Designing a nanobody against the chaperone Skp

The target was the bacterial molecular chaperone Skp: MRGFMIPLMALLVSACASSGPRVGVIQVKVVMDESPWALGQVEALKKEISSREKILDEKCVEPLKKVEARLQELLDRPDADEEKSSVIMTKRQMYDGCVVMRSQMQDEISRIRDKFISDLMTKISDGAGIVAKRRKLDLVLLHQQQGPVVWSGPRVDITGEVKKLMDTEP

The starting nanobody, numbered sequentially along its chain, was: QVQLVQSGGGLVQAGGSLRLSCAASVRSSVVIRMGWYRQAPGKQRELVADILSFGTTNYADSGKGRFTISRDNAKNTVYLQMNRLKPEDTAVYYCHADSFSLTNTDAWGQGTQVTVSS

The predicted pose of the binder on its target:
């Protein structure tokens, strides 16, 4: 019985013709560095931080320095115990209020950052979905520092297409 | 960003004294709280003492009465005077600073070994 066994090399060629999963990779750093939308969001976040730092300087740091300077003047006056106690109380109350204010500002900044990250992931996901349908991809991965993707080649890199889609929506 | 430069430390006999020093950079932020933490082998890092820029001090019970924290606001430098040292004070001592900002709140020194021999 002369059955043609397919040569091992012909079987390997047939296995290669049966493609495995098609994968796309998005370079998150490139999106963050080059997308006008992402750059605008980062700049907006920086302004929110800077404006709050200025408020802390004006409402907390500078007033606390003035109260400390007053206390130091009173330390050179051994008969000013009641005023020293009053200034110490003022310092403590002001400091406590400033700690609360900083904590509230940190929470506000955290919410703004979390919304930016959420909006970024939504935009990347939406763009990735469009590219995946056009390219018939089975999976799209994010490449970012400390992530599971150690390396990817240019054939799987869909960053430019996704970035272009992100840049065409306000 | 606050940068911290530590000095002092070393080996001393029980009952002896050491003075630790730590200077903070003042160019980028205001440093409100500075202090010292220590970590013995196999233990968690613990507060030793801290001091606010306006003079309020706080001491852990383990060093209360033996340790004195002080601060030179002009130099943004904090000092820890440790007297009547015990072998239990043996640890790596870390300077700490709180810049009182929204994003870069904590800075740590490299650490310095303090060893108290019996």
């Amino acid at each position: 019985m002369r059955g043609f066994m397919i040569p091992l090399m012909a079987l390997l060629v047939s296995a290669c013709a049966s493609s495995g999963p098609r994968v796309g990779v998005i370079q998150v750093k490139v999106v963050m560095d080059e997308s006008p939308w992402a750059l605008g969001q980062v700049e907006a976040l920086k302004k929110e931080i800077s404006s709050r730092e200025k408020i802390l300087d004006e409402k907390c740091v500078e007033p606390l320095k003035k109260v400390e300077a007053r206390l130091q003047e009173l330390l050179d006056r051994p008969d000013a115990d009641e005023e020293k106690s009053s200034v110490i109380m003022t310092k403590r109350q002001m400091y406590d209020g400033c700690v609360v204010m900083r904590s509230q500002m940190q929470d506000e900044i955290s919410r703004i950052r979390d919304k930016f990250i959420s909006d970024l992931m939504t935009k990347i996901s939406d763009g990735a979905g469009i590219v995946a349908k056009r390219r018939k991809l089975d999976l799209v991965l994010l490449h970012q520092q400390q992530g599971p993707v150690v390396w990817s080649g240019p054939r799987v890199d869909i960053t430019g297409e996704v970035k272009k889609l992100m840049d065409t929506e306000p | 960003q606050v940068q911290l430069v530590q000095s002092g430390g070393g080996l001393v006999q029980a009952g002896g004294s050491l003075r630790l020093s730590c200077a903070a950079s003042v160019r980028s932020s205001v440093v409100i709280r500075m202090g010292w933490y220590r970590q013995a082998p196999g233990k968690q890092r613990e507060l030793v003492a801290d001091i606010l820029s306006f003079g309020t001090t706080n001491y852990a019970d383990s060093g209360k009465g033996r340790f004195t924290i002080s601060r030179d606001n002009a130099k943004n430098t904090v000092y820890l005077q440790m007297n009547r040292l015990k072998p239990e004070d043996t640890a790596v001592y870390y300077c700490h600073a709180d810049s009182f900002s929204l994003t870069n709140t904590d800075a740590w020194g490299q650490g310095t070994q303090v060893t108290v021999s019996s």

Every structure and binding effect here was predicted from modelled interfaces rather than measured.

The first step made two mutations in the binder's CDR3, D98G and L102R. The starting design had no reliable pose, so the old residues had no assignable contacts. The pair was computed to be unfavorable and was dropped. The variant could not be placed reliably either, leaving no structural explanation.

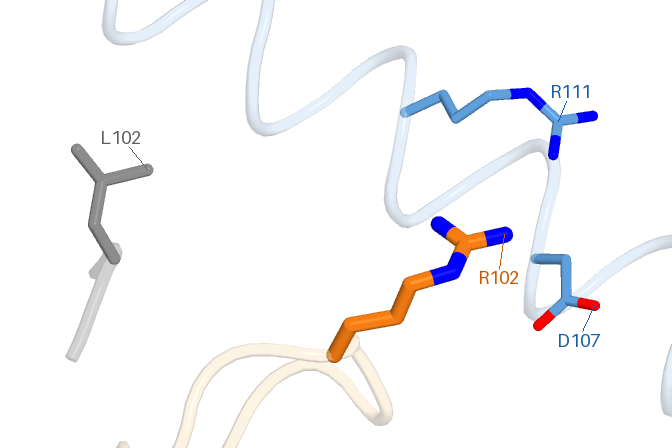
L102R near target D107 and R111, with the old binder overlaid on the new pose, the old side chain gray, the new one orange and target residues blue. Throughout, dashed lines are the polar contacts of just the one model drawn; the text counts only contacts that most of the models share.

The second step tried S53N and F54R in CDR2 with L102I and T103Q in CDR3, again with no known contacts to lose. This set was also computed to be unfavorable against the start. Its pose stayed uncertain, and no single mutation could be blamed.

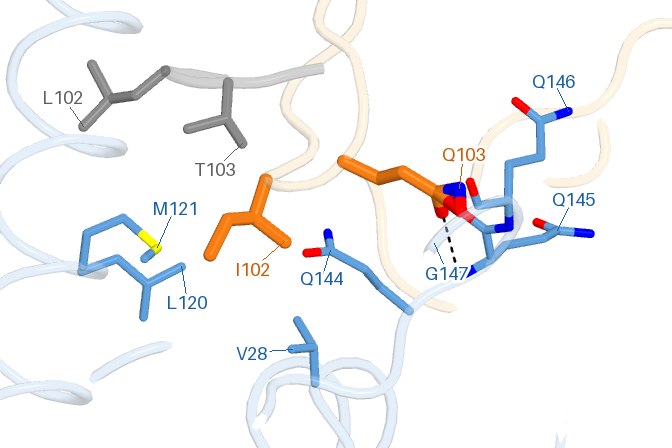
L102I and T103Q, overlaid near target V28, L120, M121 and Q144 to G147.

Step three introduced F54V and S101R into the still unplaced starting design. The change was computed to be strongly favorable, and both mutations were carried forward in the best design so far. A well-defined pose appeared, with binder V54 against target L75 and binder R101 against target E53. A compact hydrophobic group plausibly suited the leucine, and a positive charge the glutamate, though their contributions could not be separated.

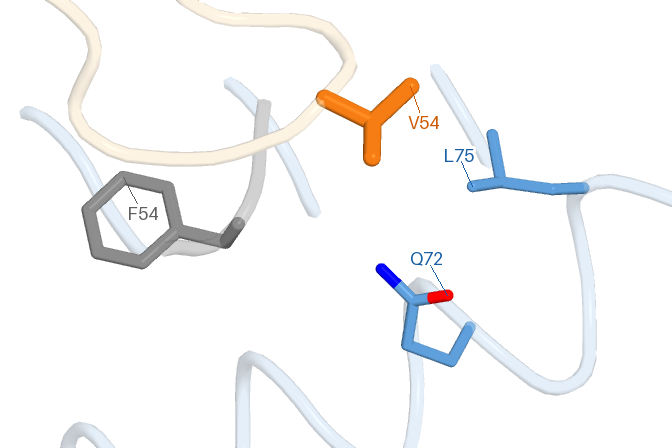
F54V, overlaid near target Q72 and L75.

Next came V30T and T103S. Binder V30, in CDR1, had rested on target V61 and K65, while binder T103 only grazed target I49 and E53. Relative to the best design so far, the pair was computed to be unfavorable. T30 retained only target V61, and S103 only a faint contact with target E53. Replacing a valine methyl with a hydroxyl may have been a poor trade on this partly nonpolar patch.

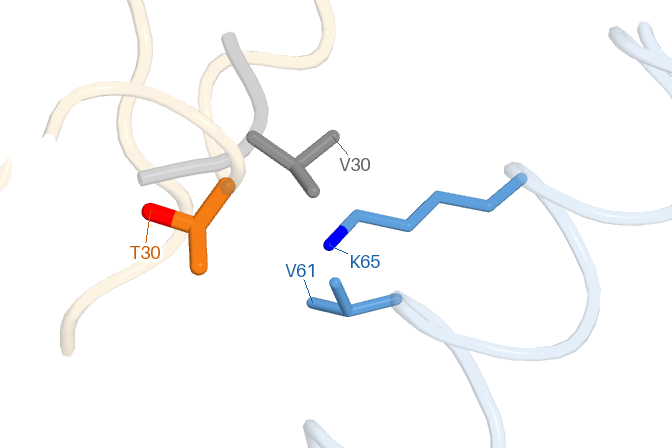
V30T beside target V61 and K65.

Step five made S53T alone. The binder's serine had formed a hydrogen bond with target E68 and lain against target K91. Threonine was computed to be unfavorable. It touched both residues but lost the hydrogen bond, and one added methyl probably offered too little packing in return.

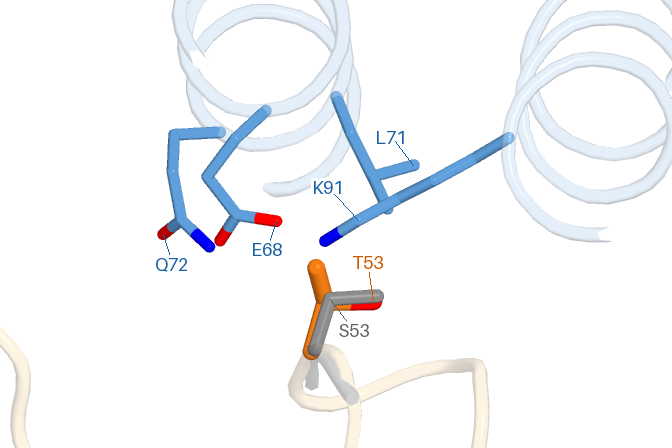
S53T among target E68, L71, Q72 and K91.

Step six combined V30H with D98F, replacing the valine that touched target V61 and K65 and the aspartate that formed a salt bridge with target R102. The result was computed to be strongly unfavorable, and the binder no longer had a dependable pose. Either the lost charge pair or crowding by histidine could have been responsible.

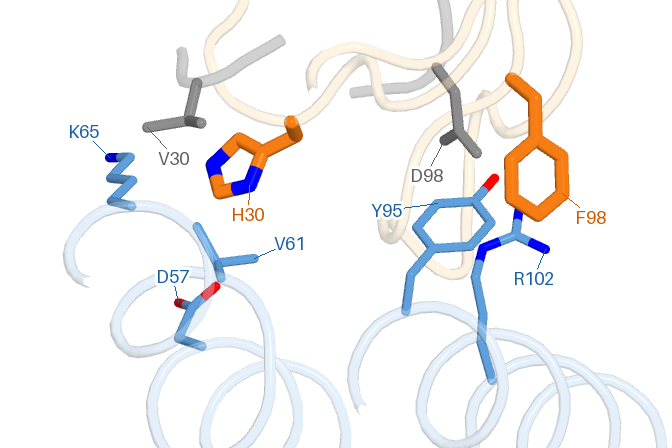
D98F and V30H with target D57, V61, K65, Y95 and R102.

In step seven, F100A shortened a CDR3 side chain that lay across target L56, C60, V61, Y95, C98, V99 and R102. Alanine was computed to be highly unfavorable, with no trustworthy pose remaining. This largely hydrophobic patch seemed to be an anchoring site, and a lone methyl was probably too small to cover it.

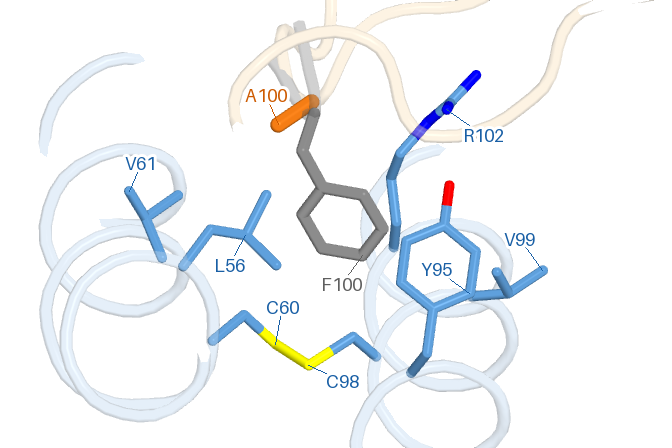
F100A at the patch around target L56, C60, V61, Y95 and V99.

Step eight, S53N, returned to the serine that bonded to target E68 and touched target K91. The mutation was computed to be unfavorable. Asparagine left both partners and touched target L71 instead, apparently gaining too little to replace them. A polar side chain did not automatically inherit its predecessor's hydrogen bond.

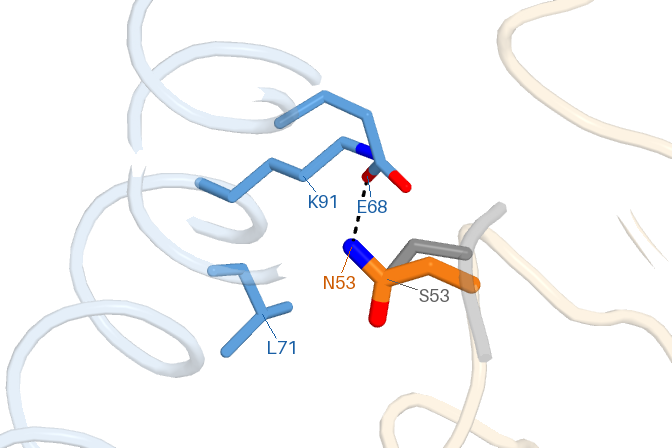
S53N with target E68, L71 and K91.

Step nine brought together G55M, T56W, D98Q and F100E. Binder G55 and T56 had brushed target I88, with T56 also reaching target R92. Binder D98 had paired with target R102, and binder F100 had covered the hydrophobic patch. The combination was computed to be strongly unfavorable, and the pose became uncertain. A carboxylate on a nonpolar surface was a likely cost, as was the missing salt bridge, although the bulkier CDR2 may also have mattered.

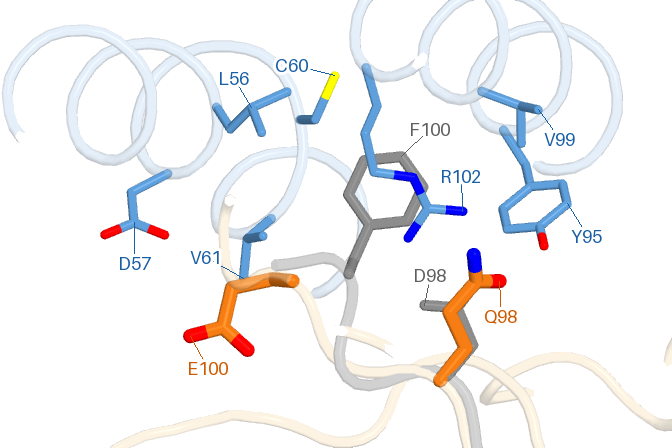
F100E and D98Q, overlaid on the earlier pose near target L56, V61, Y95 and R102.

L102T and T105Q followed. Binder L102 had nestled against target R52, E53, L56 and M105, with its backbone hydrogen bonded to target E53 and Q106. Binder T105 had also bonded to target Q106. These mutations were computed to be very unfavorable and left no credible pose. Added polarity at 102 may have weakened the packing, or the longer glutamine may have misplaced a hydrogen bond.

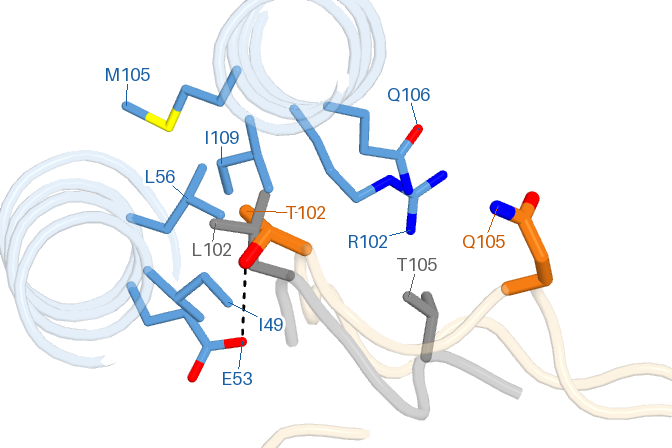
L102T and T105Q near target E53, L56, M105 and Q106.

Step eleven made L52T, S99L, F100L and T103I. Binder L52 had touched target K91 and Y95, with a backbone hydrogen bond to the lysine. In CDR3, S99 had no consistent partner, F100 occupied the hydrophobic patch, and T103 skimmed target I49 and E53. Together the four were computed to be strongly unfavorable. Without a reliable pose for the variant, the contacts could not show which mutation was at fault.

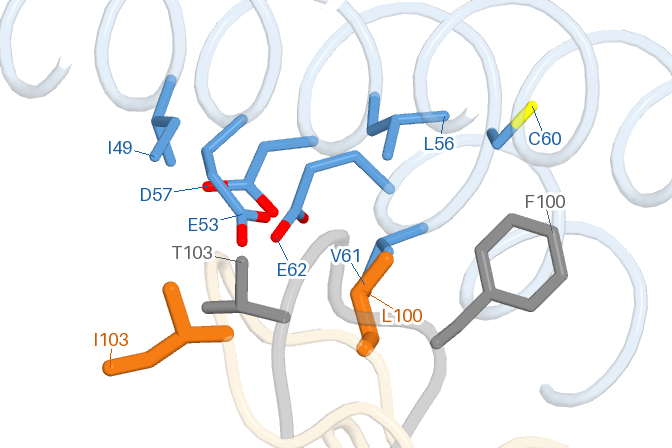
F100L and T103I, overlaid on the earlier pose near target I49, E53, L56 and V61.

Step twelve paired I32R with L52Y. Both old residues had leaned on target Y95, with binder I32 also meeting target L64 and binder L52 meeting target K91. A large unfavorable effect was computed, and the binder could no longer be placed with confidence. The space around that tyrosine may have tolerated extra bulk or charge poorly.

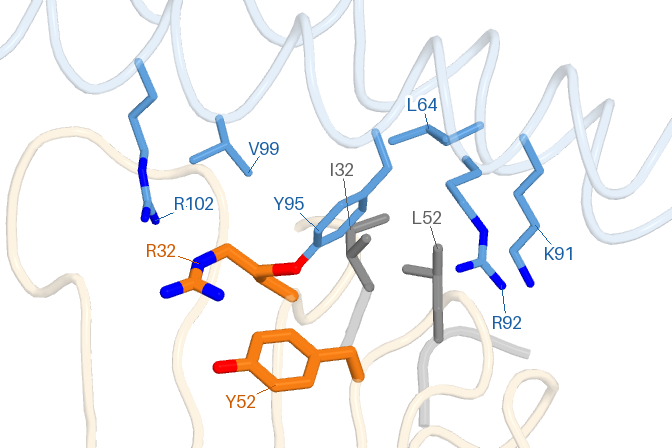
I32R and L52Y near target L64, K91, R92 and Y95.

Step thirteen changed only the salt-bridge partner of target R102, through D98Y. It was computed to be strongly unfavorable, and the defined pose was lost. This isolated mutation, alongside the earlier sets containing D98F and D98Q, suggested that the position needed a small acidic side chain.

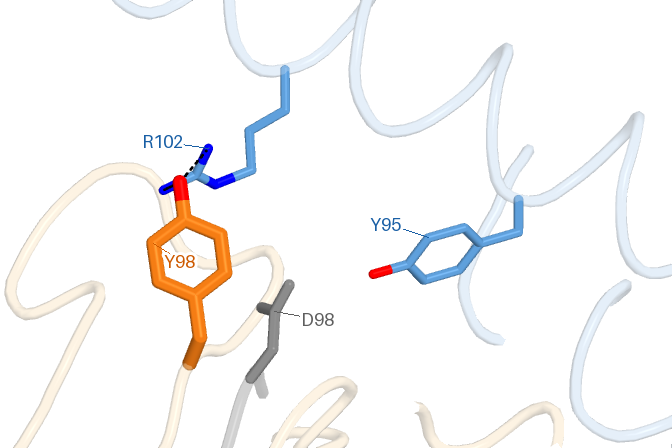
D98Y beside target Y95 and R102.

In step fourteen the mutations were R33F, S53G, R101N and T105S. Binder R33 had touched target Y95 and binder R101 target E53, while binder S53 and T105 had hydrogen bonded to target E68 and Q106, respectively. The set was computed to be highly unfavorable, with no settled pose. Disturbing contacts in all three loops at once probably cost too much, but the individual effects were unknown.

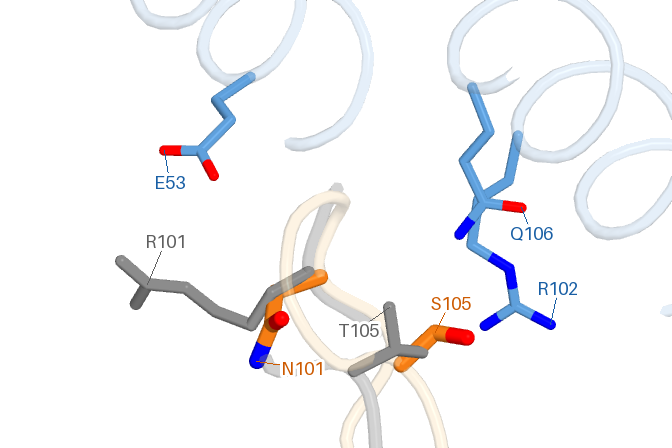
R101N and T105S with target E53, R102 and Q106.

Step fifteen made S53F, replacing the serine that bonded to target E68 and rested on target K91. Phenylalanine was computed to be strongly favorable and joined V54 and R101 in the best design so far. It lay against target L64, E68, K91 and Y95, and its backbone bonded to that lysine. Binder V54 shifted from target L75 to target K91 and R92, and binder V30 gained target L64. Meanwhile binder L52 lost its backbone bond, and binder F100 lost target Y95. Broad packing by the ring, including on the nonpolar stems of charged residues, probably more than repaid the serine's hydrogen bond, which threonine and asparagine had not managed.

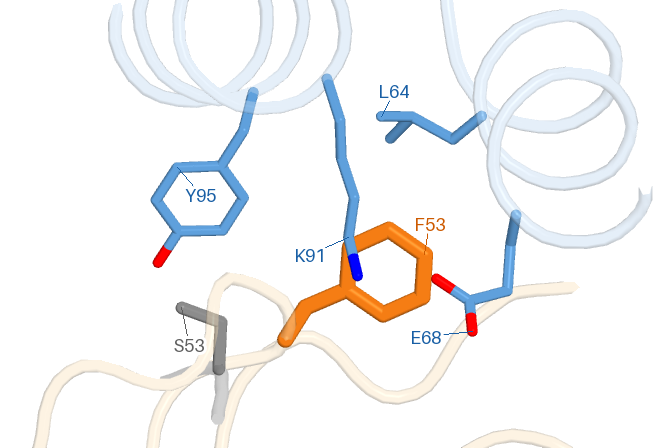
S53F, overlaid among target L64, E68, K91 and Y95.

Step sixteen added L52T, S99L, F100L and L102V. Binder L52 had touched target Y95, and binder S99 had no regular contact. Binder F100 had covered target L56, C60, V61, C98 and R102, and binder L102 had met target R52, E53, L56 and M105. The set was computed to be favorable, and all four were kept.

In the new model, T52 still touched target Y95, and the L99 backbone bonded to target R102. L100 held the same patch except for target C98, so a ring was evidently not essential. V102 kept the backbone bonds to target E53 and Q106, and traded packing against target L56 for target Q106 and I109. Elsewhere, binder R27 gained a backbone bond to target K65, while binder R101 lost a salt bridge to target D57. CDR3 may simply have seated better. Three of these mutations had also been in the unfavorable step eleven, so the difference lay in having F53, adding L102V, omitting T103I, or some combination.

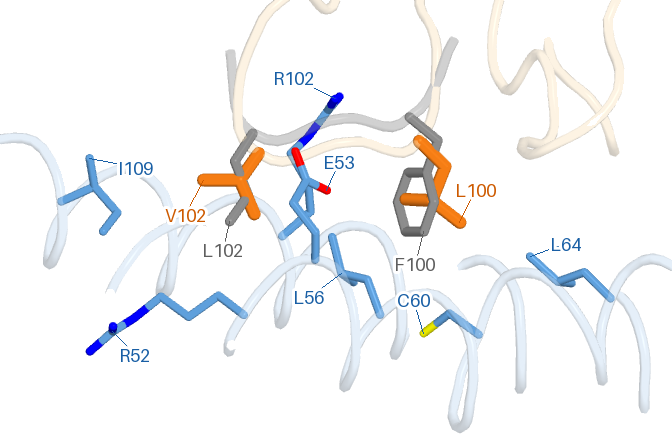
L102V and F100L near target R52, E53, L56, C60, R102 and I109.

Step seventeen tried I32L and R33Q in CDR1, where I32 had pressed on target Y95 and R33 had only glanced it. The pair was computed to be roughly neutral and was not adopted. L32 kept the tyrosine contact and Q33 had no lasting partner, consistent with a conservative swap beside a peripheral position. Binder V54 lost a backbone bond to target R92 and binder R101 its packing against target E53, at no evident net cost.

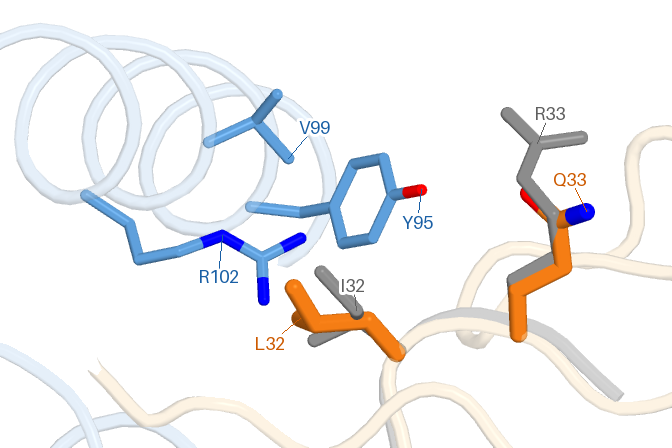
I32L and R33Q with target Y95, V99 and R102.

The best design overall came from step sixteen and was predicted to bind far better than the start. It carried L52T, S53F, F54V, S99L, F100L, S101R and L102V: QVQLVQSGGGLVQAGGSLRLSCAASVRSSVVIRMGWYRQAPGKQRELVADITFVGTTNYADSGKGRFTISRDNAKNTVYLQMNRLKPEDTAVYYCHADLLRVTNTDAWGQGTQVTVSS

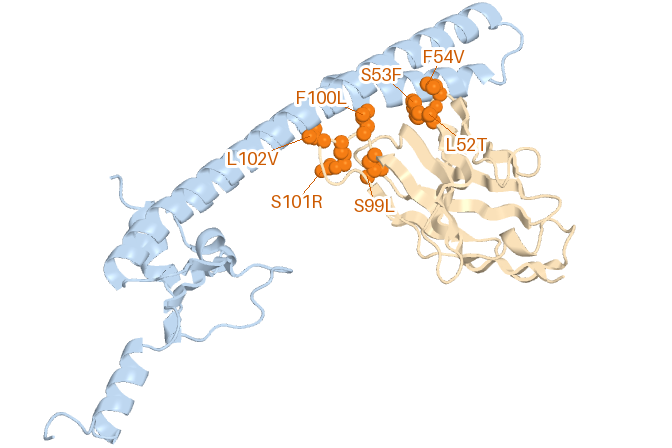
The whole final complex, with the target pale blue, the binder pale orange and side chains that differ from the start as orange spheres.

On this helical face of Skp, the predictions favored hydrophobic packing flanked by matched charges. In the binder's CDR2, they preferred phenylalanine at 53 against target L64, E68, K91 and Y95, accompanied by compact residues at 52 and 54. In CDR3, they favored aspartate at 98 for target R102 and a substantial hydrophobic residue, leucine or phenylalanine, at 100 for target L56, C60 and V61. With less certainty, because the mutations came in groups, they supported binder arginine at 101 for a salt bridge with target E53, valine or leucine at 102 near target M105, and aliphatic residues at 30 and 32. They disfavored replacing the binder's acid at 98, shrinking 100 to alanine, and putting threonine or asparagine at 53, as well as combinations that placed charge at 100 or crowded target Y95 from positions 32 and 52.